User: The target is the genomic island protein from Bartonella, and the binder is a minibinder of 85 residues. Structures and binding effects alike are computed estimates here, and only experiments could confirm them.

Target sequence: MADYLPQPLQGRNLHTQQVSFLRLNFSYQDKENALKIGILPRGALITSIKVFVKTAFSDTKVKIGCTAGGNEFGEAEIKQQAVKEVKPTNQKEFIPYDEELTLYAKADKTVQAGQASIVVEFVTNH
Starting binder sequence: ESFMEVAEEILSKMKSKRLARMMFNNLLEMKEKGASPREMFETMEELMDYLKRKGFSEEMLDRLIDALMADNEEYKEYLKRKLLQ

The first candidate changes the binder's Leu19, on its helix 2, to Ile. How does it fare?

Model: Leu19 to Ile is computed to be strongly unfavorable, so the starting design remains the working design. Leu19 lies against the target's Glu99 and Leu101. With Ile, the model no longer settles on a trustworthy placement, so there are no new contacts to compare. Ile is as greasy as Leu but branches closer to the backbone, so shape may be what matters.

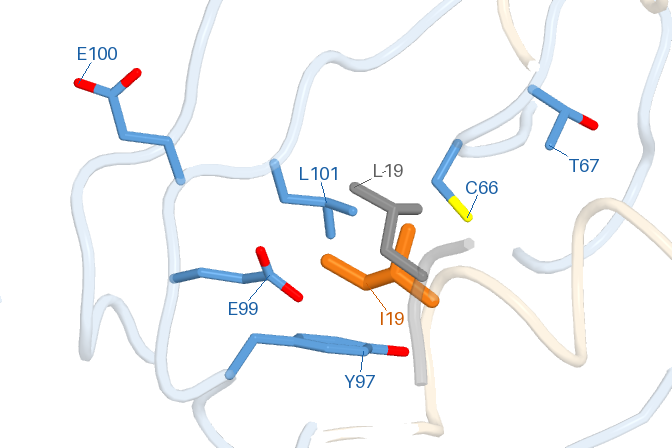
Binder Leu19 to Ile, with the old side chain in gray, the new one in orange, and target residues Cys66, Thr67, Tyr97, Glu99, Glu100 and Leu101 in blue. These views use one predicted model apiece and draw its polar contacts as dashes; the description keeps to bonds found in a majority of the models.

User: Next, Arg18 to Tyr, one position earlier on helix 2. Does the prediction favor it?

Model: No, Arg18 to Tyr is predicted to impair binding severely, and the working design is unchanged. The Arg side chain hydrogen-bonds to the target's backbone at Lys92, Ile95 and Pro96, and also rests against Tyr97. The Tyr version gives no reliable placement. A likely reason is that Tyr lacks the long, charged group that can serve several backbone positions at once.

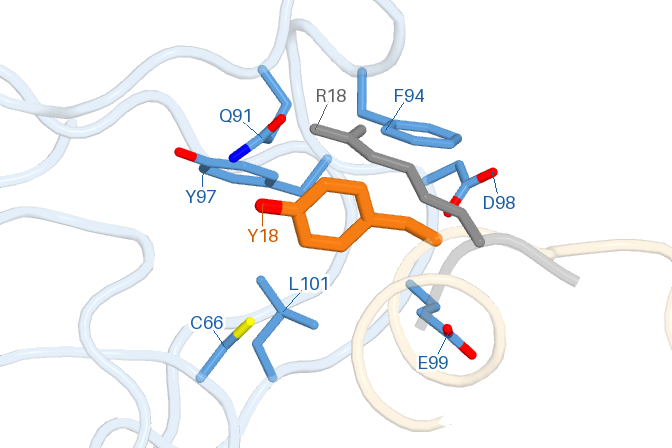
Binder Arg18 to Tyr, near target residues Cys66, Gln91, Phe94, Tyr97, Asp98, Glu99 and Leu101.

User: Now helix 3 of the binder: Glu46 to Asp. What happens?

Model: Glu46 to Asp is predicted to leave binding about the same, so it is not carried forward. Glu46 touches the target's Thr67, Ala68 and Tyr104, with hydrogen bonds to the Ala68 backbone and to Tyr104. Asp keeps both hydrogen bonds but loses touch with Thr67, as might be expected of a shorter side chain with the same charge. Small shifts appear at the binder's Asn26 and Glu42 as well.

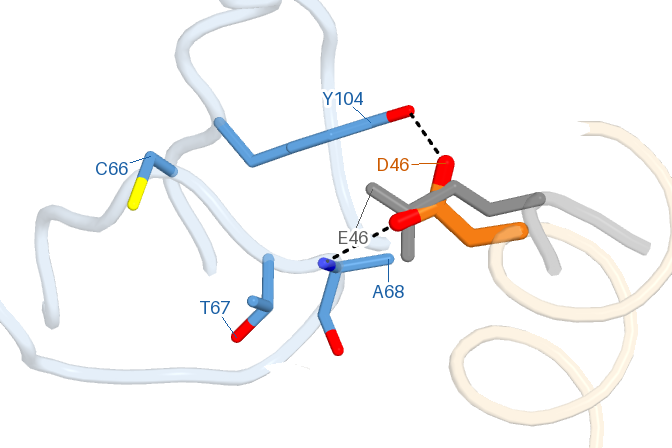
Binder Glu46 to Asp, beside target residues Cys66, Thr67, Ala68 and Tyr104.

User: And Glu46 to Ser, at that same position?

Model: Glu46 to Ser is computed to be favorable, and it becomes part of the working design. Ser46 still hydrogen-bonds to the target's Ala68 backbone and touches Ala68 and Tyr104, but gives up the hydrogen bond to Tyr104 and the contact with Thr67. Elsewhere, the binder's Leu19 and Met23 now reach the target's Cys66, while Asn26 exchanges its hydrogen bond to the Ala68 backbone for one to Glu72. Perhaps a small, uncharged side chain lets the neighboring residues settle closer.

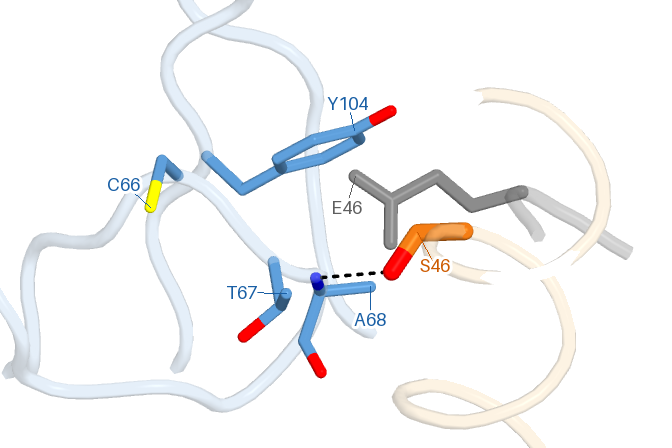
Binder Glu46 to Ser, beside target residues Cys66, Thr67, Ala68 and Tyr104.

User: With Ser46 in place, what does Leu19 to Ile do?

Model: It is again predicted to impair binding by a large margin, and Leu19 stays. This time there is a placement to examine. Leu19 touches the target's Cys66, Tyr97, Glu99 and Leu101; Ile19 keeps all of these but Cys66. The binder's Asn26 also loses its hydrogen bond to Glu72. The lost contact fits the idea that Ile's shape suits this spot poorly, though it looks small for so large an effect.

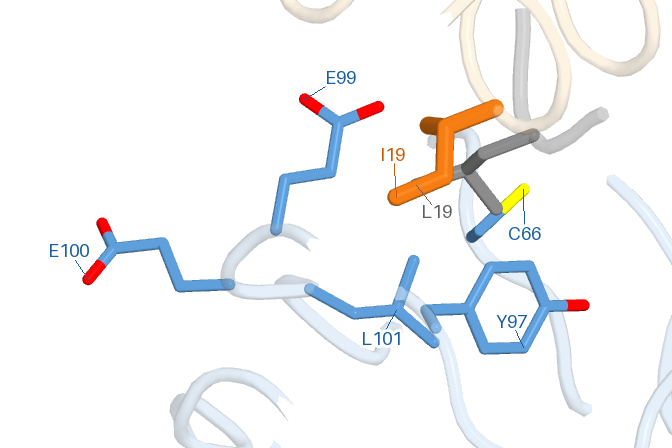
Binder Leu19 to Ile in the Ser46 design, near target residues Cys66, Tyr97, Glu99, Glu100 and Leu101.

User: Arg53 to Leu is the next candidate, on helix 3. Is it favorable?

Model: Arg53 to Leu is computed to be unfavorable, and Arg53 is retained. Arg53 only grazes the target's Thr102, and Leu53 makes no lasting contact at all. The binder's Thr43 also loses its touch on the target's Thr67. The change removes a positive charge, which may count for something near a target surface with several acidic residues, but such slight contacts explain little.

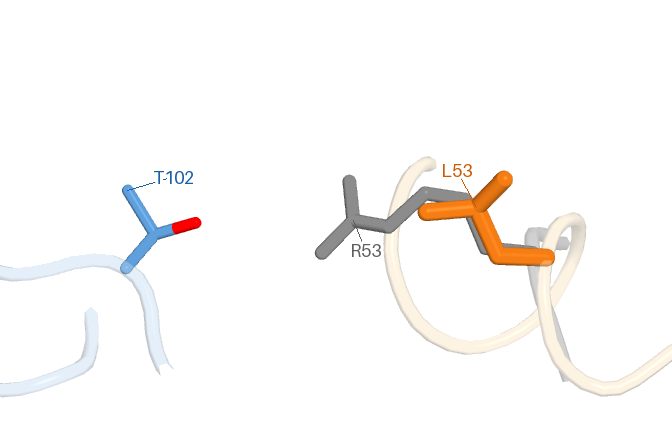
Binder Arg53 to Leu, near target residue Thr102.

User: What about Arg53 to Glu?

Model: This change, too, is predicted to impair binding, so the working design stands. Glu53 loses the light touch on the target's Thr102, and the binder's Glu42 no longer rests against Ala34. Here the charge is reversed rather than removed. Both replacements lack Arg's positive charge, which may be the common thread, although the contacts don't establish it.

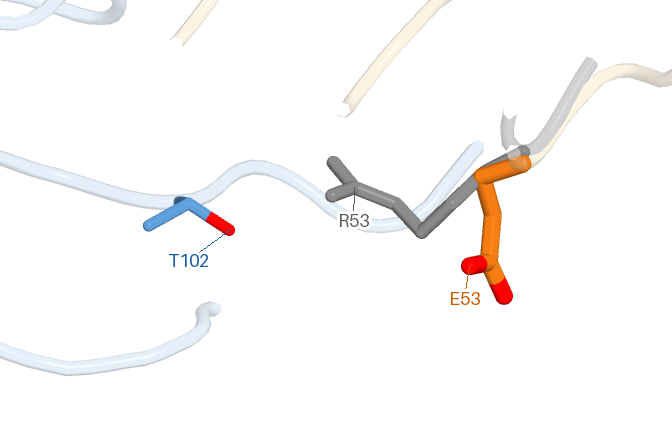
Binder Arg53 to Glu, near target residue Thr102.

User: Back on helix 2, consider Met22 to Arg. Better or worse?

Model: Neither: Met22 to Arg is computed to be roughly neutral, and Met22 is kept. Met22 lies against the target's Cys66, Glu72, Phe73 and Tyr97. Arg22 gives up that broad contact for a salt bridge with Glu93, and the binder's Arg18 gains one with Glu93 too. Meanwhile, Met23 loses Cys66 and Asn26 loses its contacts with Glu72. New charge pairing may roughly offset the lost nonpolar contact.

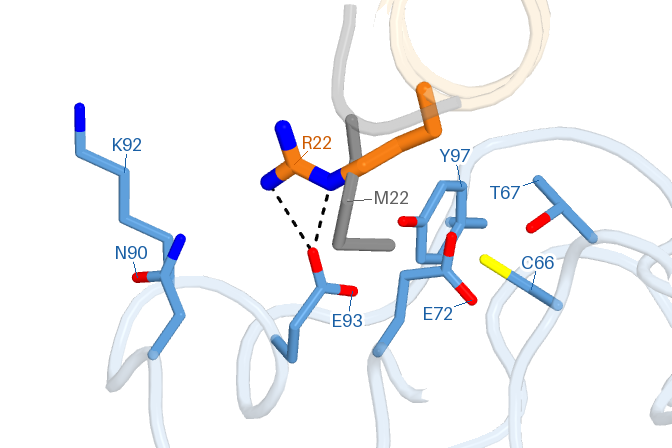
Binder Met22 to Arg, near target residues Cys66, Thr67, Glu72, Asn90, Lys92, Glu93 and Tyr97.

User: And its neighbor on helix 2, Met23 to Glu?

Model: Met23 to Glu is predicted to impair binding, so Met23 remains. Met23 touches the target's Cys66 and Thr67, whereas Glu23 keeps only Thr67. The binder's Arg18 gains a salt bridge with Glu93, but Leu19 loses Tyr97 and Glu99, and Met22 loses Tyr97. A charged side chain is probably a poor stand-in for a greasy one beside Cys66.

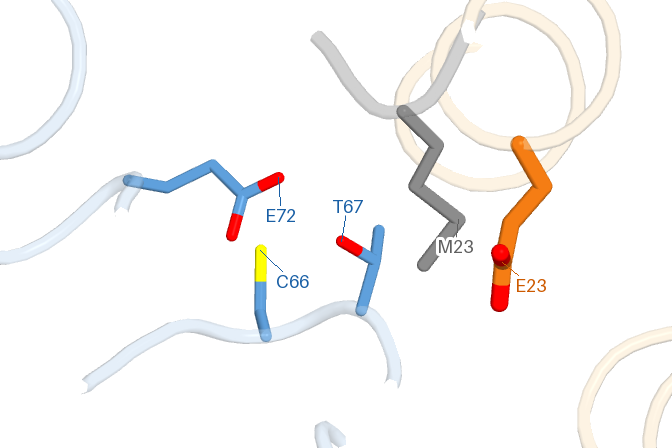
Binder Met23 to Glu, beside target residues Cys66, Thr67 and Glu72.

User: Position 46 on helix 3 now holds Ser. How does Ser46 to Thr turn out?

Model: Ser46 to Thr is computed to be unfavorable, and Ser46 stays. Thr46 keeps the hydrogen bond to the target's Ala68 backbone and the contact with Tyr104, but it rests against Thr67 instead of Ala68. The two side chains share a hydroxyl, so Thr's extra methyl group may be slightly too bulky here.

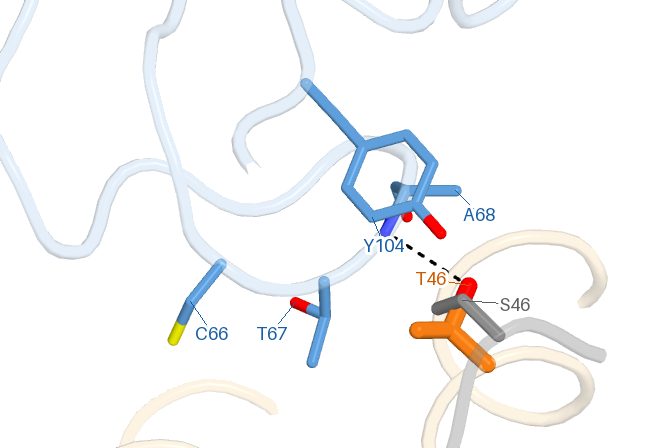
Binder Ser46 to Thr, beside target residues Cys66, Thr67, Ala68 and Tyr104.

User: Next is Thr43 to Tyr, also on helix 3. What is the prediction?

Model: Thr43 to Tyr is predicted to impair binding severely, and Thr43 is kept. Thr43 touches the target's Thr67 and hydrogen-bonds to the Ala68 backbone through both its side chain and its own backbone. Tyr43 retains only the contact with Thr67. Although the binder's Arg38 gains a hydrogen bond to Asn33, Ser46 loses its bond to the Ala68 backbone, Met23 loses Cys66 and Asn26 loses touch with Glu72. The large aromatic ring probably crowds this spot.

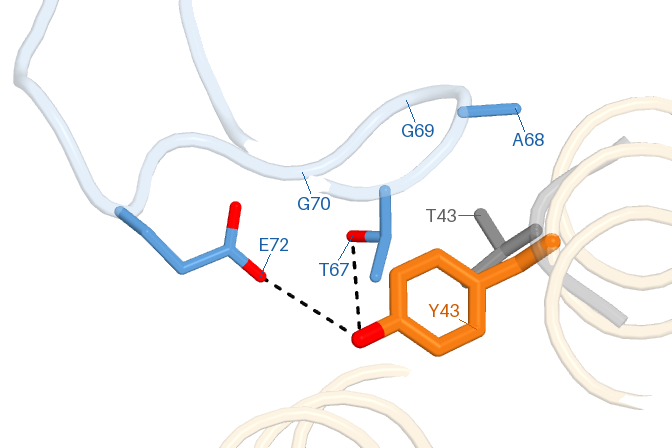
Binder Thr43 to Tyr, near target residues Thr67, Ala68, Gly69, Gly70 and Glu72.

User: Met23 to Lys puts the opposite charge at position 23. Does that help?

Model: It doesn't: Met23 to Lys is computed to be unfavorable, and Met23 stays. Lys23 hydrogen-bonds to the target's Cys66 backbone and still touches Thr67, but loses Met's contact with Cys66. On helix 3, Thr43 loses its contact with Thr67 and its backbone-to-backbone bond with Ala68, and Ser46 no longer rests against Ala68. Since Glu and Lys both fare worse than Met, the trouble is more likely charge of any kind than its sign.

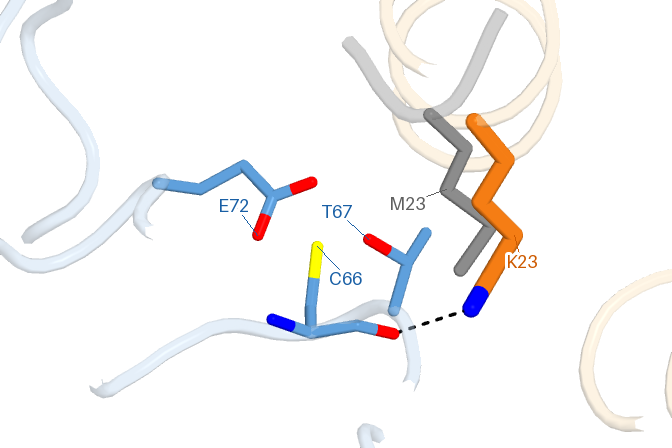
Binder Met23 to Lys, beside target residues Cys66, Thr67 and Glu72.

User: Now Glu42 to Gln, on helix 3. What does it do?

Model: Glu42 to Gln is predicted to impair binding, so Glu42 is retained. Glu42 forms a salt bridge with the target's Lys106, hydrogen-bonds to the Ala34 backbone and rests against Ala34. Gln42 keeps the Ala34 contacts and adds Asn33, but being neutral, it cannot form the salt bridge. That loss is the likeliest reason, even though the binder's Arg18 gains a salt bridge with Glu93.

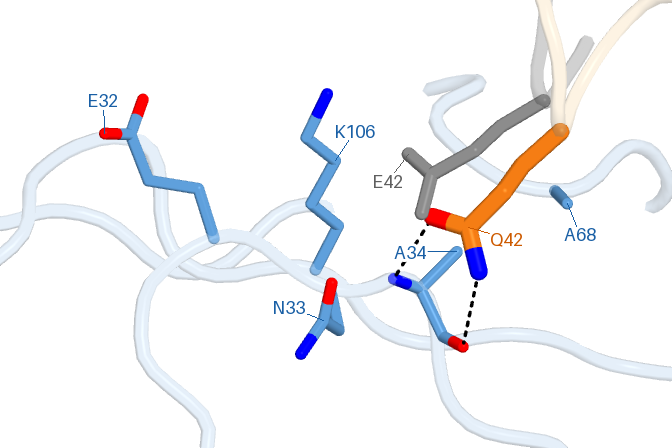
Binder Glu42 to Gln, near target residues Glu32, Asn33, Ala34, Ala68 and Lys106.

User: And Lys54 to Thr, further along helix 3?

Model: Lys54 to Thr is computed to be strongly unfavorable, and Lys54 stays. Lys54 makes a salt bridge with the target's Glu99. Thr54 is short and uncharged, and it has no lasting contact with the target. Losing that charge pair is the probable cause.

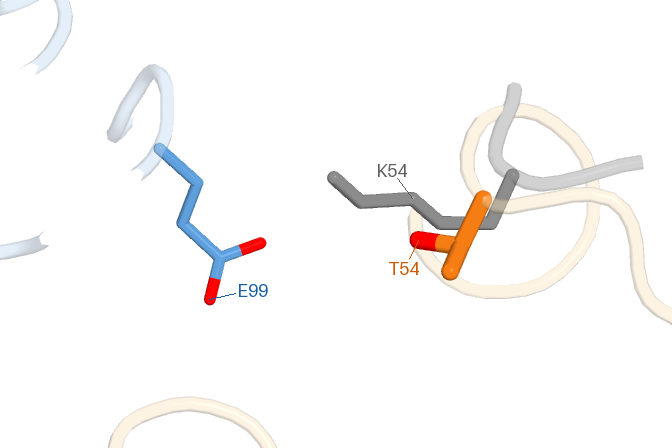
Binder Lys54 to Thr, near target residue Glu99.

User: Asn26 to Ser is next, on helix 2. How does it compare with the working design?

Model: Asn26 to Ser is predicted to improve binding by a large margin, and it joins Ser46 in the working design. Yet the listed contacts are the same before and after: each side chain hydrogen-bonds to the target's Glu72 and rests against it. Ser is smaller, which may ease the fit, but the contacts themselves don't account for the gain.

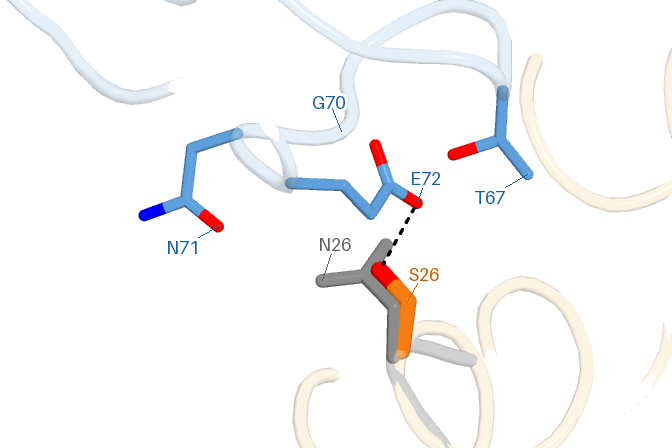
Binder Asn26 to Ser, near target residues Thr67, Gly70, Asn71 and Glu72.

User: Does Leu19 to Ile look any different now that Ser26 is present?

Model: No, it is still computed to be strongly unfavorable, and Leu19 remains. As in the Ser46 design, Ile19 loses the target's Cys66 while keeping Tyr97, Glu99 and Leu101. The binder's Arg18 also loses its hydrogen bond to the Lys92 backbone, and Met22 loses Glu93 and Tyr97. Leu's shape again seems to suit this spot better.

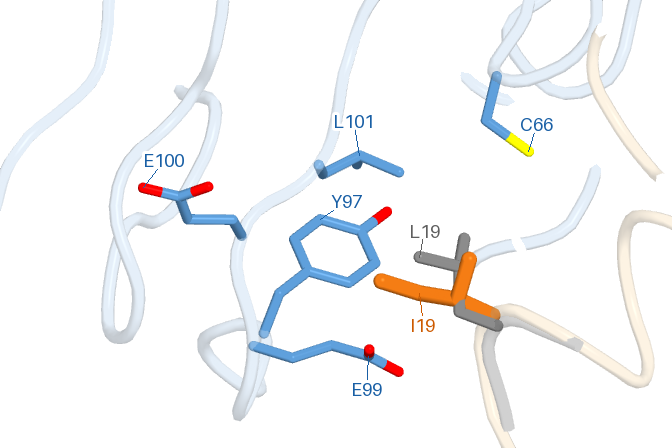
Binder Leu19 to Ile in the design with Ser26 and Ser46, near target residues Cys66, Tyr97, Glu99, Glu100 and Leu101.

User: Take Thr43 to Gly, then, on helix 3. What comes of it?

Model: Thr43 to Gly is predicted to improve binding, and the working design now carries Gly43, Ser26 and Ser46. On paper it gives something up: Thr43's hydrogen bonds to the target's Ala68 backbone disappear, and Gly43 just brushes Thr67 and Ala68. Met23 also loses Thr67. In return, the binder's Leu27 reaches Thr67 and Met30 reaches Gly69. Removing the side chain may make room for those contacts, though Gly can also loosen a helix.

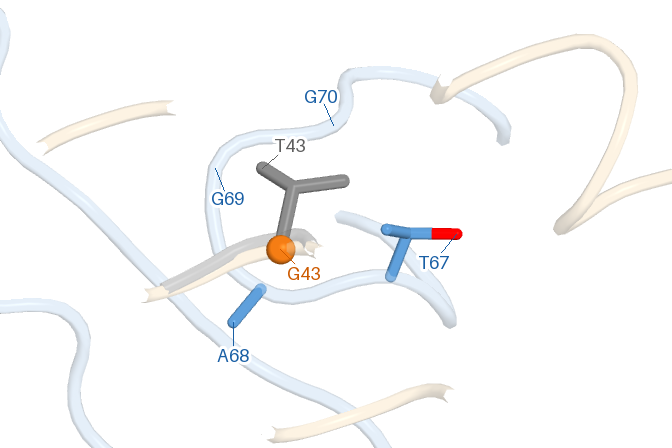
Binder Thr43 to Gly, near target residues Thr67, Ala68, Gly69 and Gly70.

User: What if Ser26 becomes Asp, on helix 2?

Model: Ser26 to Asp is computed to be strongly unfavorable, so Ser26 stays. Asp26 trades the hydrogen bond with the target's Glu72 for one with Thr67, and it still sits close to Glu72. Two negative charges so near each other should repel, which is the likeliest reason. Met22 also loses Tyr97, and Leu27 loses Thr67.

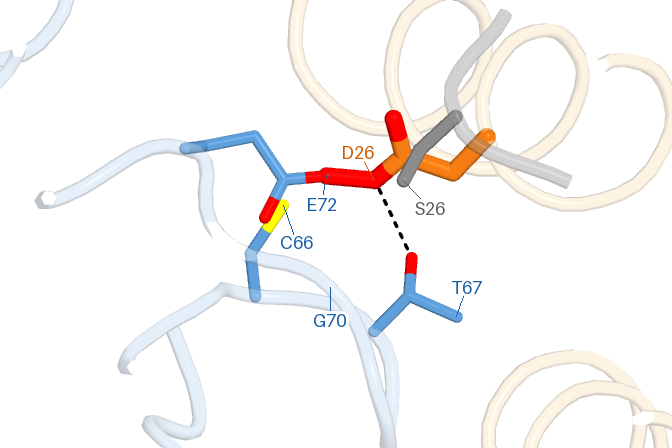
Binder Ser26 to Asp, near target residues Cys66, Thr67, Gly70 and Glu72.

User: Which design is the best overall, and what does this target want from a binder?

Model: The best is the working design with Ser26, Gly43 and Ser46, predicted to bind far better than the start.

Best binder sequence: ESFMEVAEEILSKMKSKRLARMMFNSLLEMKEKGASPREMFEGMESLMDYLKRKGFSEEMLDRLIDALMADNEEYKEYLKRKLLQ

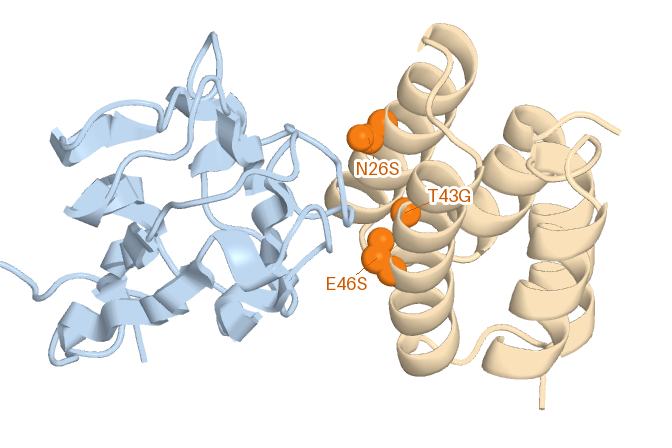
The whole final complex, with the target in pale blue, the binder in pale orange and the changed side chains as orange spheres.

On helix 2, the predictions favor Leu at position 19, against the target's Cys66, Tyr97, Glu99 and Leu101; Ile does much worse in three different backgrounds. They favor Arg over Tyr at 18, where it serves the backbone from Lys92 to Pro96. Position 23 prefers greasy Met to either charge, while 22 accepts Met or Arg about equally.

On helix 3, charges should match the target's: Glu42 with Lys106, and Lys54 with Glu99. Arg53 also beats Leu and Glu, though its contacts barely show why.

Where the helices meet the stretch from Thr67 to Glu72, small side chains do best. Ser is favored at 26 over Asn and especially Asp, whose charge faces Glu72. Gly is favored at 43 over Thr, with bulky Tyr far behind. Ser at 46 beats Glu and Thr, and Asp was no better than Glu.

So the things to avoid are bulk at 43, negative charge at 26, charge at 23, and loss of the charged partners at 42 and 54. Much less is certain about why Ser26 helps so much, and all of this remains a prediction until it is tested.